# Side-chain substitutions in a minibinder against a CarD family regulator

The site on this target, a CarD family transcriptional regulator from Eubacteriales, mixes exposed aromatic and aliphatic side chains with lysines, arginines and glutamates. A binder must cover the nonpolar surface without stranding those charges away from water. Nothing here is measured: all structures and effects on binding are computed.

Target sequence: MPFQIGDKVVHPMYGAGVLESVVQKKVDGVVREYYIMKLPKRSMVVMIPTEGSEEIGVRPIMNQDQAGQLLAAIPGIQVEMTTNWNHRYRENLERLKSGDLLEVARVIKGLTMRESKRGLSTGERKMLLAARQILISELVLSQSLSYEDVERQLDTALA

Starting minibinder: MLSKEEKELLSSIKFILYIYFLGNDDGVIIPIDDLKSKKEWEKFLKKVYKKMKKEMKDNDDKEEPEEFYKYLNEIVDALFKLKEKDQ

Modelled complex:
């Protein structure tokens, strides 16, 4: 098992959380082991297979110095988004999947700017919410701050 | 066993579906692992398309559900072409 109970880890899709336990579940007649990860803001938990978790992209959270460097970099992010919805959505999806939080911040910044100009489509608004959850959840755990405090940090950096 | 390319394609589908469904109040649990054939995937994606159209808002482009449906089907087509090649 690459991680331990109590570890703060990041799932590329769900964001950051704390591993609370390991459980066994029978799937198709085979007993499999899963981490139970609790997300900072949500009451629900995420099950992550222990075998292959690192191949899925699960990693430890960043440290506090890295969190500060990330936040300091956000004001300087330059955003260029195509007018073609299909290309824009696919590019942003690849940025979210990359696991690079500066690229996640780029998605957030670009969609936030677009919202202020034209409003977002349903799919874009959902992507913005998911991207914010990914970034904020990790910053919450890395800095030991409240969700609301990190939201203010992020909104300040995006201004 | 899934190749790196197959895992990447499945990752994209899971991410899109998570963003659209599990990140909102509708909380749809989708047992993707139970979808074994291309026909099962196509039937599932038709349900996804219907749901996306139901959630469409006044400020949405009328093309958005069609573009999502096209994109998801492209991924499924590519996935099953890879599975055929590995046989």
């Amino acid at each position: 098992m690459p991680f331990q109970i109590g570890d703060k880890v990041v799932h590329p899709m769900y964001g950051a959380g704390v591993l609370e336990s390991v459980v066994q579940k029978k799937v198709d007649g085979v007993v499999r082991e899963y981490y139970i990860m609790k997300l900072p803001k949500r009451s629900m938990v995420v099950m992550i297979p222990t075998e292959g978790s690192e191949e899925i992209g699960v990693r430890p959270i960043m440290n506090q110095d890295q969190a500060g460097q990330l936040l300091a970099a956000i004001p300087g992010i330059q955003v260029e988004m195509t007018t073609n919805w299909n290309h824009r959505y696919r590019e942003n999806l690849e940025r979210l999947k990359s696991g690079d939080l500066l690229e996640v911040a780029r998605v957030i910044k670009g969609l936030t700017m677009r919202e202020s100009k034209r409003g977002l489509s349903t799919g874009e608004r959902k992507m913005l919410l998911a991207a914010r959850q990914i970034l904020i959840s990790e910053l919450v755990l890395s800095q030991s701050l409240s969700y609301e405090d990190v939201e203010r940090q992020l909104d300040t950096a995006l201004a | 066993m899934l190749s790196k390319e197959e895992k990447e394609l499945l990752s994209s589908i899971k991410f899109i579906l998570y963003i659209y469904f599990l990140g909102n109040d509708d909380g749809v649990i989708i047992p993707i692992d139970d979808l074994k054939s291309k026909k099962e995937w196509e039937k599932f994606l038709k349900k996804v398309y219907k749901k996306m159209k139901k959630e469409m808002k006044d400020n949405d482009d009328k093309e958005e559900p069609e573009e999502f449906y096209k994109y998801l089907n492209e991924i499924v087509d590519a996935l099953f072409k890879l599975k055929e090649k590995d046989q």

The 87-residue binder meets the site mainly through helices 1 and 3. Each candidate carries substitutions in the binder and is compared with the template, the best design so far.

## F15M and I29F

Phe15, in helix 1, rests against target Pro12, Met13, Leu93, Leu96 and Lys97, while loop residue Ile29 has no persistent target contact. With F15M and I29F, predicted affinity improves, and this candidate becomes the template.

Met15 keeps all those partners except Pro12, and the binder's Leu22 backbone gains a hydrogen bond to target Arg42. Phe29 stays off the interface. Flexible methionine may fit this patch better than a rigid ring, though neither substitution is isolated.

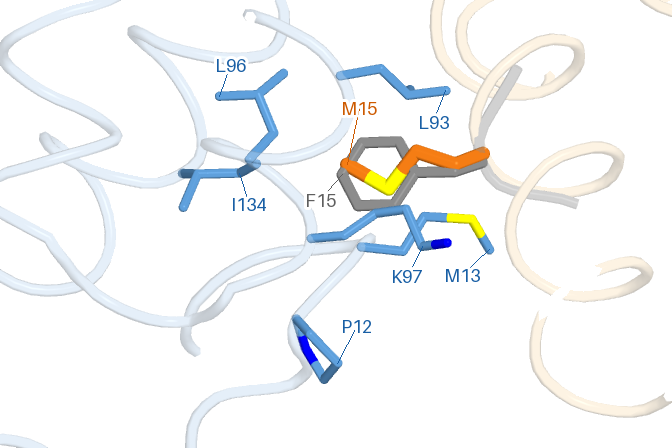
F15M near target Pro12, Met13, Leu93, Leu96 and Lys97, with the old side chain gray, the new one orange and target residues blue. Only one of the repeated predictions is pictured each time, with dashes for its possible hydrogen bonds; the discussion ignores those that don't recur across predictions.

## Y18M and E67Y

Tyr18, in helix 1, touches target Met13 and Tyr14 and hydrogen-bonds to Arg42. Glu67, in helix 3, touches target Trp85 and hydrogen-bonds to Asn86. With Y18M and E67Y, computed affinity falls sharply.

The binder shifts position. Met18 retains the nonpolar contacts but loses the Arg42 bond, while Tyr67 lies against Trp85 and Asn86 and bonds to target Arg90. Either the missing hydroxyl or the added bulk could unsettle the fit.

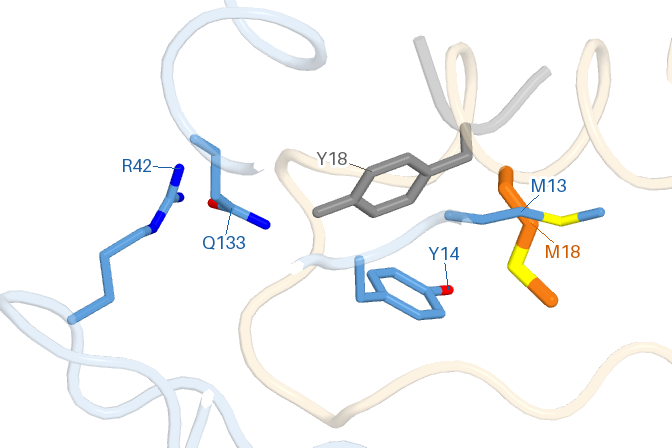
Y18M with target Met13, Tyr14, Arg42 and Gln133.

## E67D and F68M

Beside Glu67, with its Trp85 and Asn86 contacts, Phe68 meets target Trp85, Tyr89 and Gly123. The predicted verdict on E67D and F68M is essentially unchanged binding, so the template stays.

Asp67 loses Asn86 and Met68 loses Gly123, but both still touch Trp85, and Met68 reaches Tyr89. Covering these target rings may be what matters most here.

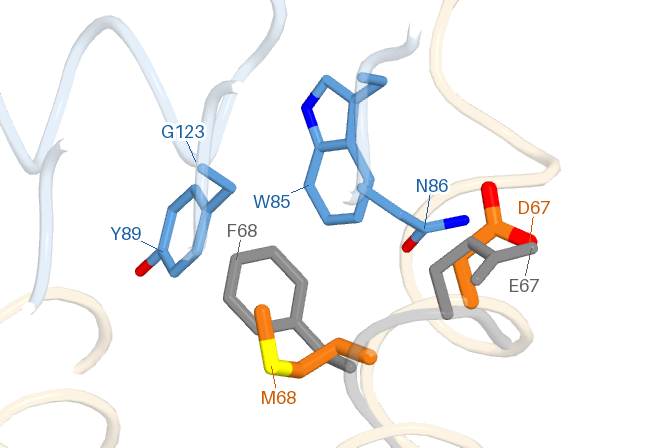
F68M and E67D with target Trp85, Asn86, Tyr89 and Gly123.

## L22Y and D60S

Both positions lie in loops. Leu22 bonds to target Arg42 through its backbone, and Asp60 hydrogen-bonds to the side chain and backbone of target Thr122. Modeled together, L22Y and D60S appear to leave binding about the same.

Tyr22 leans on Arg42, and Ser60 has no lasting target contact. The Asp60 bonds seem dispensable, unless the tyrosine compensates.

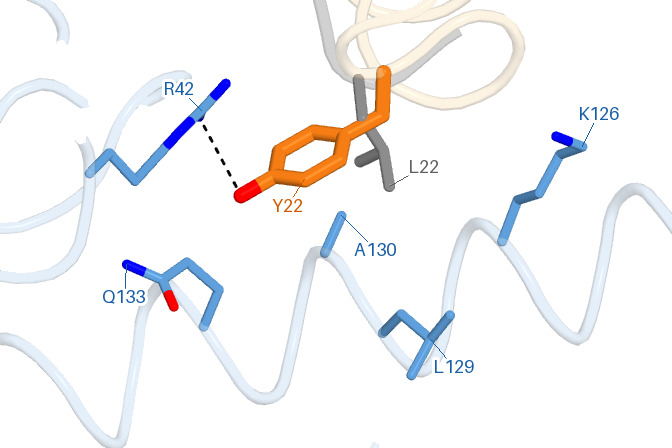
L22Y with target Arg42, Lys126, Leu129, Ala130 and Gln133.

## E8Q and L22V

Glu8, in helix 1, forms a salt bridge with target Lys97 but sits near the like-charged Glu94. Leu22 supplies its backbone bond to Arg42. With E8Q and L22V, the binder is predicted to bind about as tightly.

Gln8 only grazes Lys97, so removing an attraction and a repulsion together may cancel out. Val22 keeps the backbone bond, which needs no particular side chain.

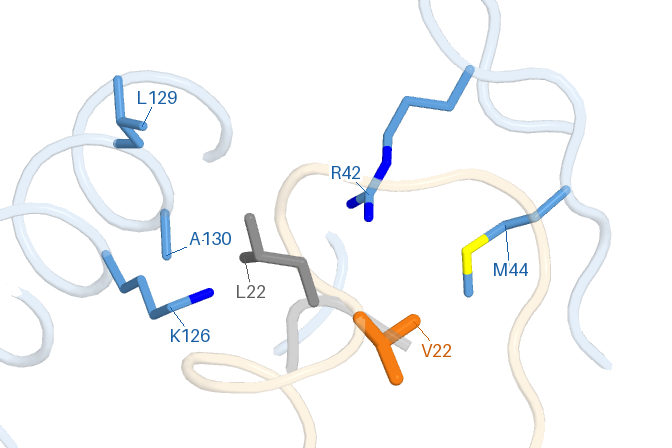
L22V with target Arg42, Met44, Lys126, Leu129 and Ala130.

## Y20A and Y71F

Tyr20, in helix 1, covers target Thr122, Gly123 and Lys126. Tyr71, in helix 3, lies across target Tyr89, Arg90 and Leu93. For Y20A and Y71F, predicted affinity worsens.

Ala20 keeps only a backbone bond to Lys126, and Phe71 loses Leu93. Removing the ring at 20 plausibly uncovers target surface, although either substitution could contribute.

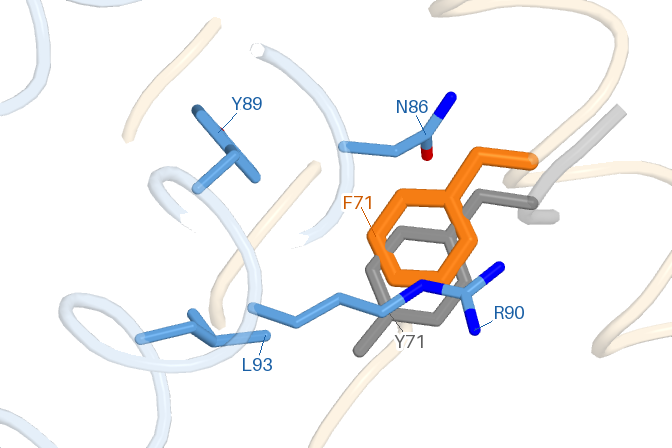
Y71F with target Asn86, Tyr89, Arg90 and Leu93.

## M15E and Y71E

Met15 and Tyr71 flank target Leu93, with Met15 also touching target Met13, Leu96 and Lys97. With M15E and Y71E, computed affinity drops steeply.

The binder cannot be placed reliably, so no new contacts can be assigned. Burying carboxylates against nonpolar surface is probably too costly, despite the basic residues nearby.

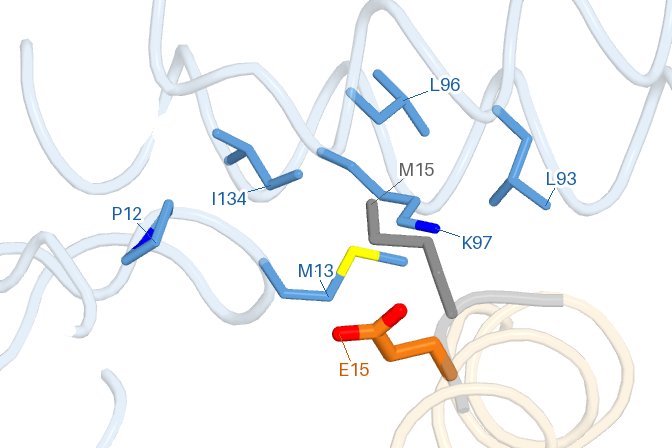
M15E with target Pro12, Met13, Leu93, Leu96, Lys97 and Ile134.

## M15F and Y71W

The same residues around target Leu93 are replaced, with position 15 returning to its starting identity. The predicted verdict on M15F and Y71W is greatly reduced binding.

Both rings keep their predecessors' partners, so local contacts do not explain the loss. Elsewhere, binder Ser11 loses target Lys97 and binder Ile19 loses target Ala130, hinting that the larger side chains alter how helix 1 sits.

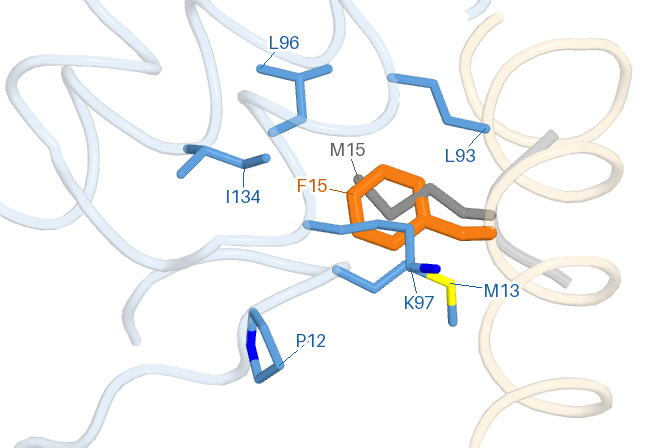
M15F with target Pro12, Met13, Leu93, Leu96, Lys97 and Ile134.

## E55K and Y71E

Glu55, in helix 2, forms a salt bridge with target Lys126, while Tyr71 covers target Tyr89, Arg90 and Leu93. In the model, E55K and Y71E appear to impair binding severely.

The binder shifts, Lys55 finds no steady partner, and Glu71 touches only Arg90. Reversing the charge near Lys126 and uncovering nonpolar surface are both plausible causes.

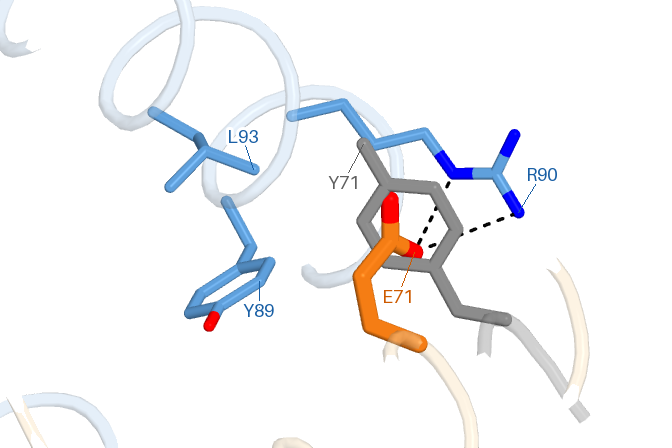
Y71E with target Tyr89, Arg90 and Leu93.

## Y18A and F68V

Tyr18 engages target Met13, Tyr14 and Arg42, and Phe68 engages target Trp85, Tyr89 and Gly123. With Y18A and F68V, the binder is expected to bind less tightly.

Ala18 reaches only Met13, and Val68 just brushes Trp85. Both seem too short to cover the target's rings, a task that methionine at 68 still managed.

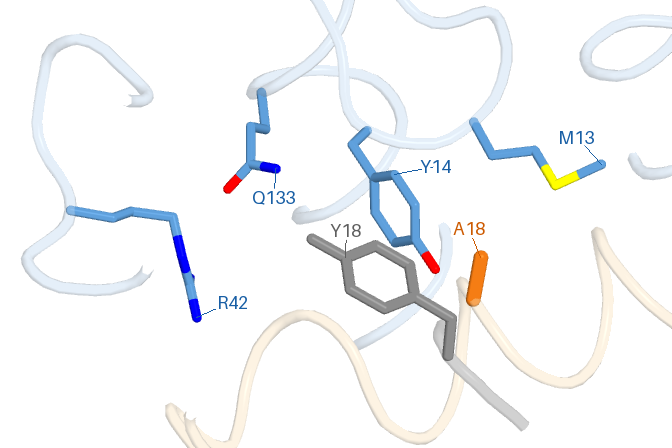
Y18A with target Met13, Tyr14, Arg42 and Gln133.

## I16Q and D60L

Ile16, in helix 1, touches target Leu93, and Asp60 bonds to target Thr122. For I16Q and D60L, predicted affinity declines.

Gln16 keeps Leu93 and hydrogen-bonds to target Tyr89, while Leu60 moves to target Gly119 and Leu120. Binder Ser11 and Ser12 lose their bonds to target Lys97. Because Ser60 was tolerated without the Thr122 bonds, a polar group beside Leu93 or a rearranged loop is the likelier cause.

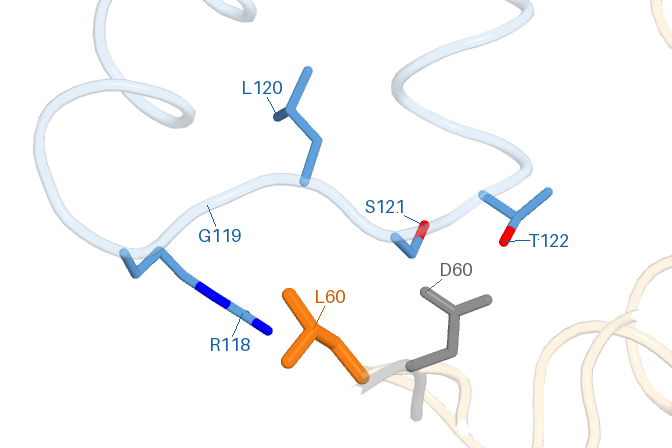
D60L with target Arg118, Gly119, Leu120, Ser121 and Thr122.

## Y20L and F68W

Tyr20 and Phe68 both border target Gly123; Tyr20 also covers target Thr122 and Lys126, and Phe68 meets target Trp85 and Tyr89. With Y20L and F68W, computed affinity falls.

Trp68 keeps the same partners, whereas Leu20, like alanine, retains only the backbone bond to Lys126. This suggests a need for the ring at 20, though crowding by tryptophan remains possible.

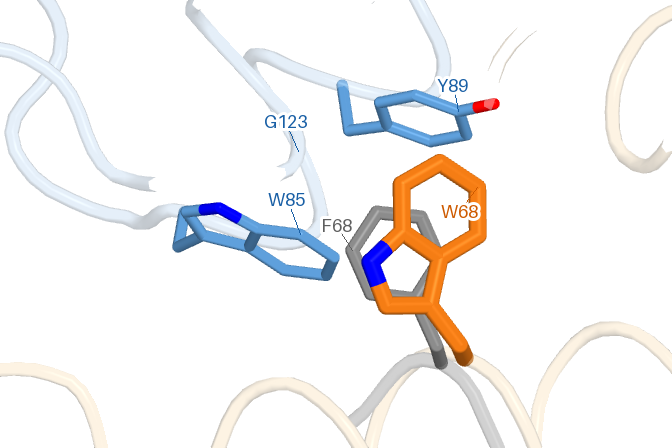
F68W with target Trp85, Tyr89 and Gly123.

## I19V and Y71Q

Ile19, in helix 1, sits against target Lys126, Met127 and Ala130, and Tyr71 spans target Tyr89, Arg90 and Leu93. The predicted verdict on I19V and Y71Q is much weaker binding.

Val19 loses Lys126, and Gln71 touches only Arg90. Neutral glutamine gives up the same contacts as glutamate, suggesting that lost coverage matters apart from charge, though the shorter valine may add to the loss.

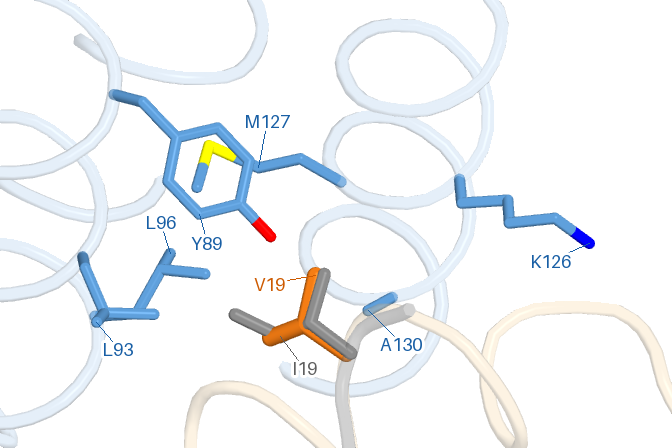
I19V with target Tyr89, Leu93, Leu96, Lys126, Met127 and Ala130.

## L22E and M56D

Leu22 has its backbone bond to target Arg42, and Met56, in helix 2, only grazes target Thr122. Modeled together, L22E and M56D appear to enhance binding, and this candidate becomes the template.

Glu22 trades the Arg42 bond for a salt bridge with target Lys126. Asp56 hydrogen-bonds to Thr122, as does binder Asn59. Carboxylates probably suit this polar, basic edge better than nonpolar side chains, but their separate contributions are unknown.

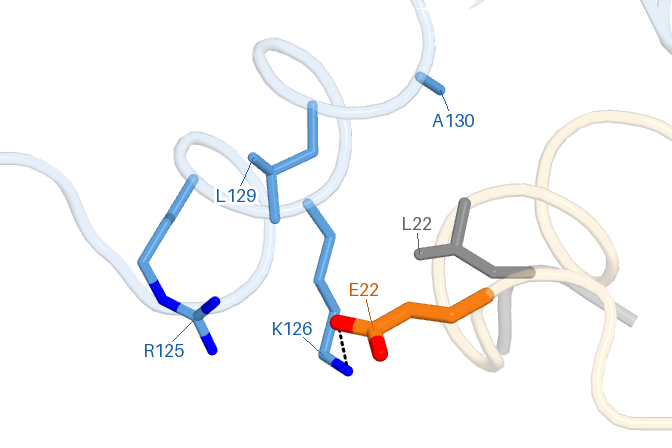
L22E with target Arg125, Lys126, Leu129 and Ala130.

## D34K and Y71F

Loop residue Asp34 has no persistent target contact, while Tyr71 still covers target Tyr89, Arg90 and Leu93. With D34K and Y71F, the binder is predicted to bind about as tightly, and the template stays.

Lys34 makes only fleeting contact with target Asp28, and Phe71 keeps all the tyrosine's partners. The hydroxyl therefore seems dispensable, pointing to Y20A as the likelier liability in the earlier pairing.

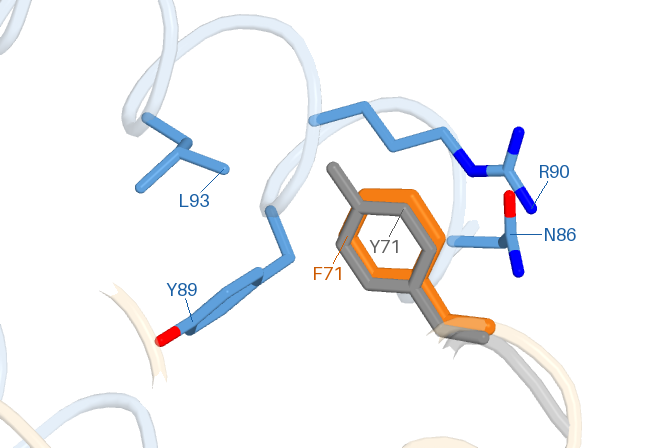
Y71F with target Asn86, Tyr89, Arg90 and Leu93.

## The resulting design

The best design carries F15M, L22E, I29F and M56D. Its interface is confidently modeled, and its predicted binding is far better than that of the start.

Final sequence: MLSKEEKELLSSIKMILYIYFEGNDDGVFIPIDDLKSKKEWEKFLKKVYKKMKKEDKDNDDKEEPEEFYKYLNEIVDALFKLKEKDQ

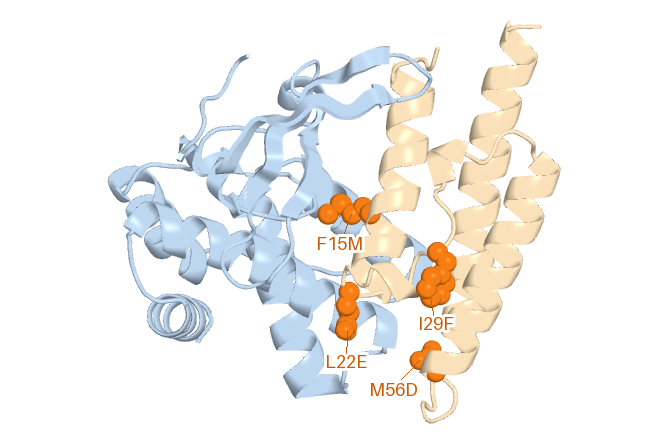
The final complex, with the target pale blue, the binder pale orange and side chains that differ from the start as orange spheres.

## What the predictions favor

Although paired substitutions leave individual effects uncertain, the predictions favor a nonpolar center around target Leu93: methionine at binder position 15, isoleucine at 16 and 19, and tyrosine or phenylalanine at 71. They also favor tyrosine at 18 against target Met13, Tyr14 and Arg42, tyrosine at 20 over target Gly123, and phenylalanine or methionine at 68 against target Trp85 and Tyr89.

At the edge, the models prefer acidic binder residues, with Glu22 and Glu55 facing target Lys126 and Asp56 facing target Thr122. Binder positions 8, 34, 60 and 67 tolerate at least some polar replacements.

The changes to avoid are those that accompany weaker predicted binding: polar or charged groups in the nonpolar center, loss of the ring at 18 or 20, valine at 19 or 68, tryptophan at 68 or 71, bulky residues at 60 or 67, and a positive charge at 55.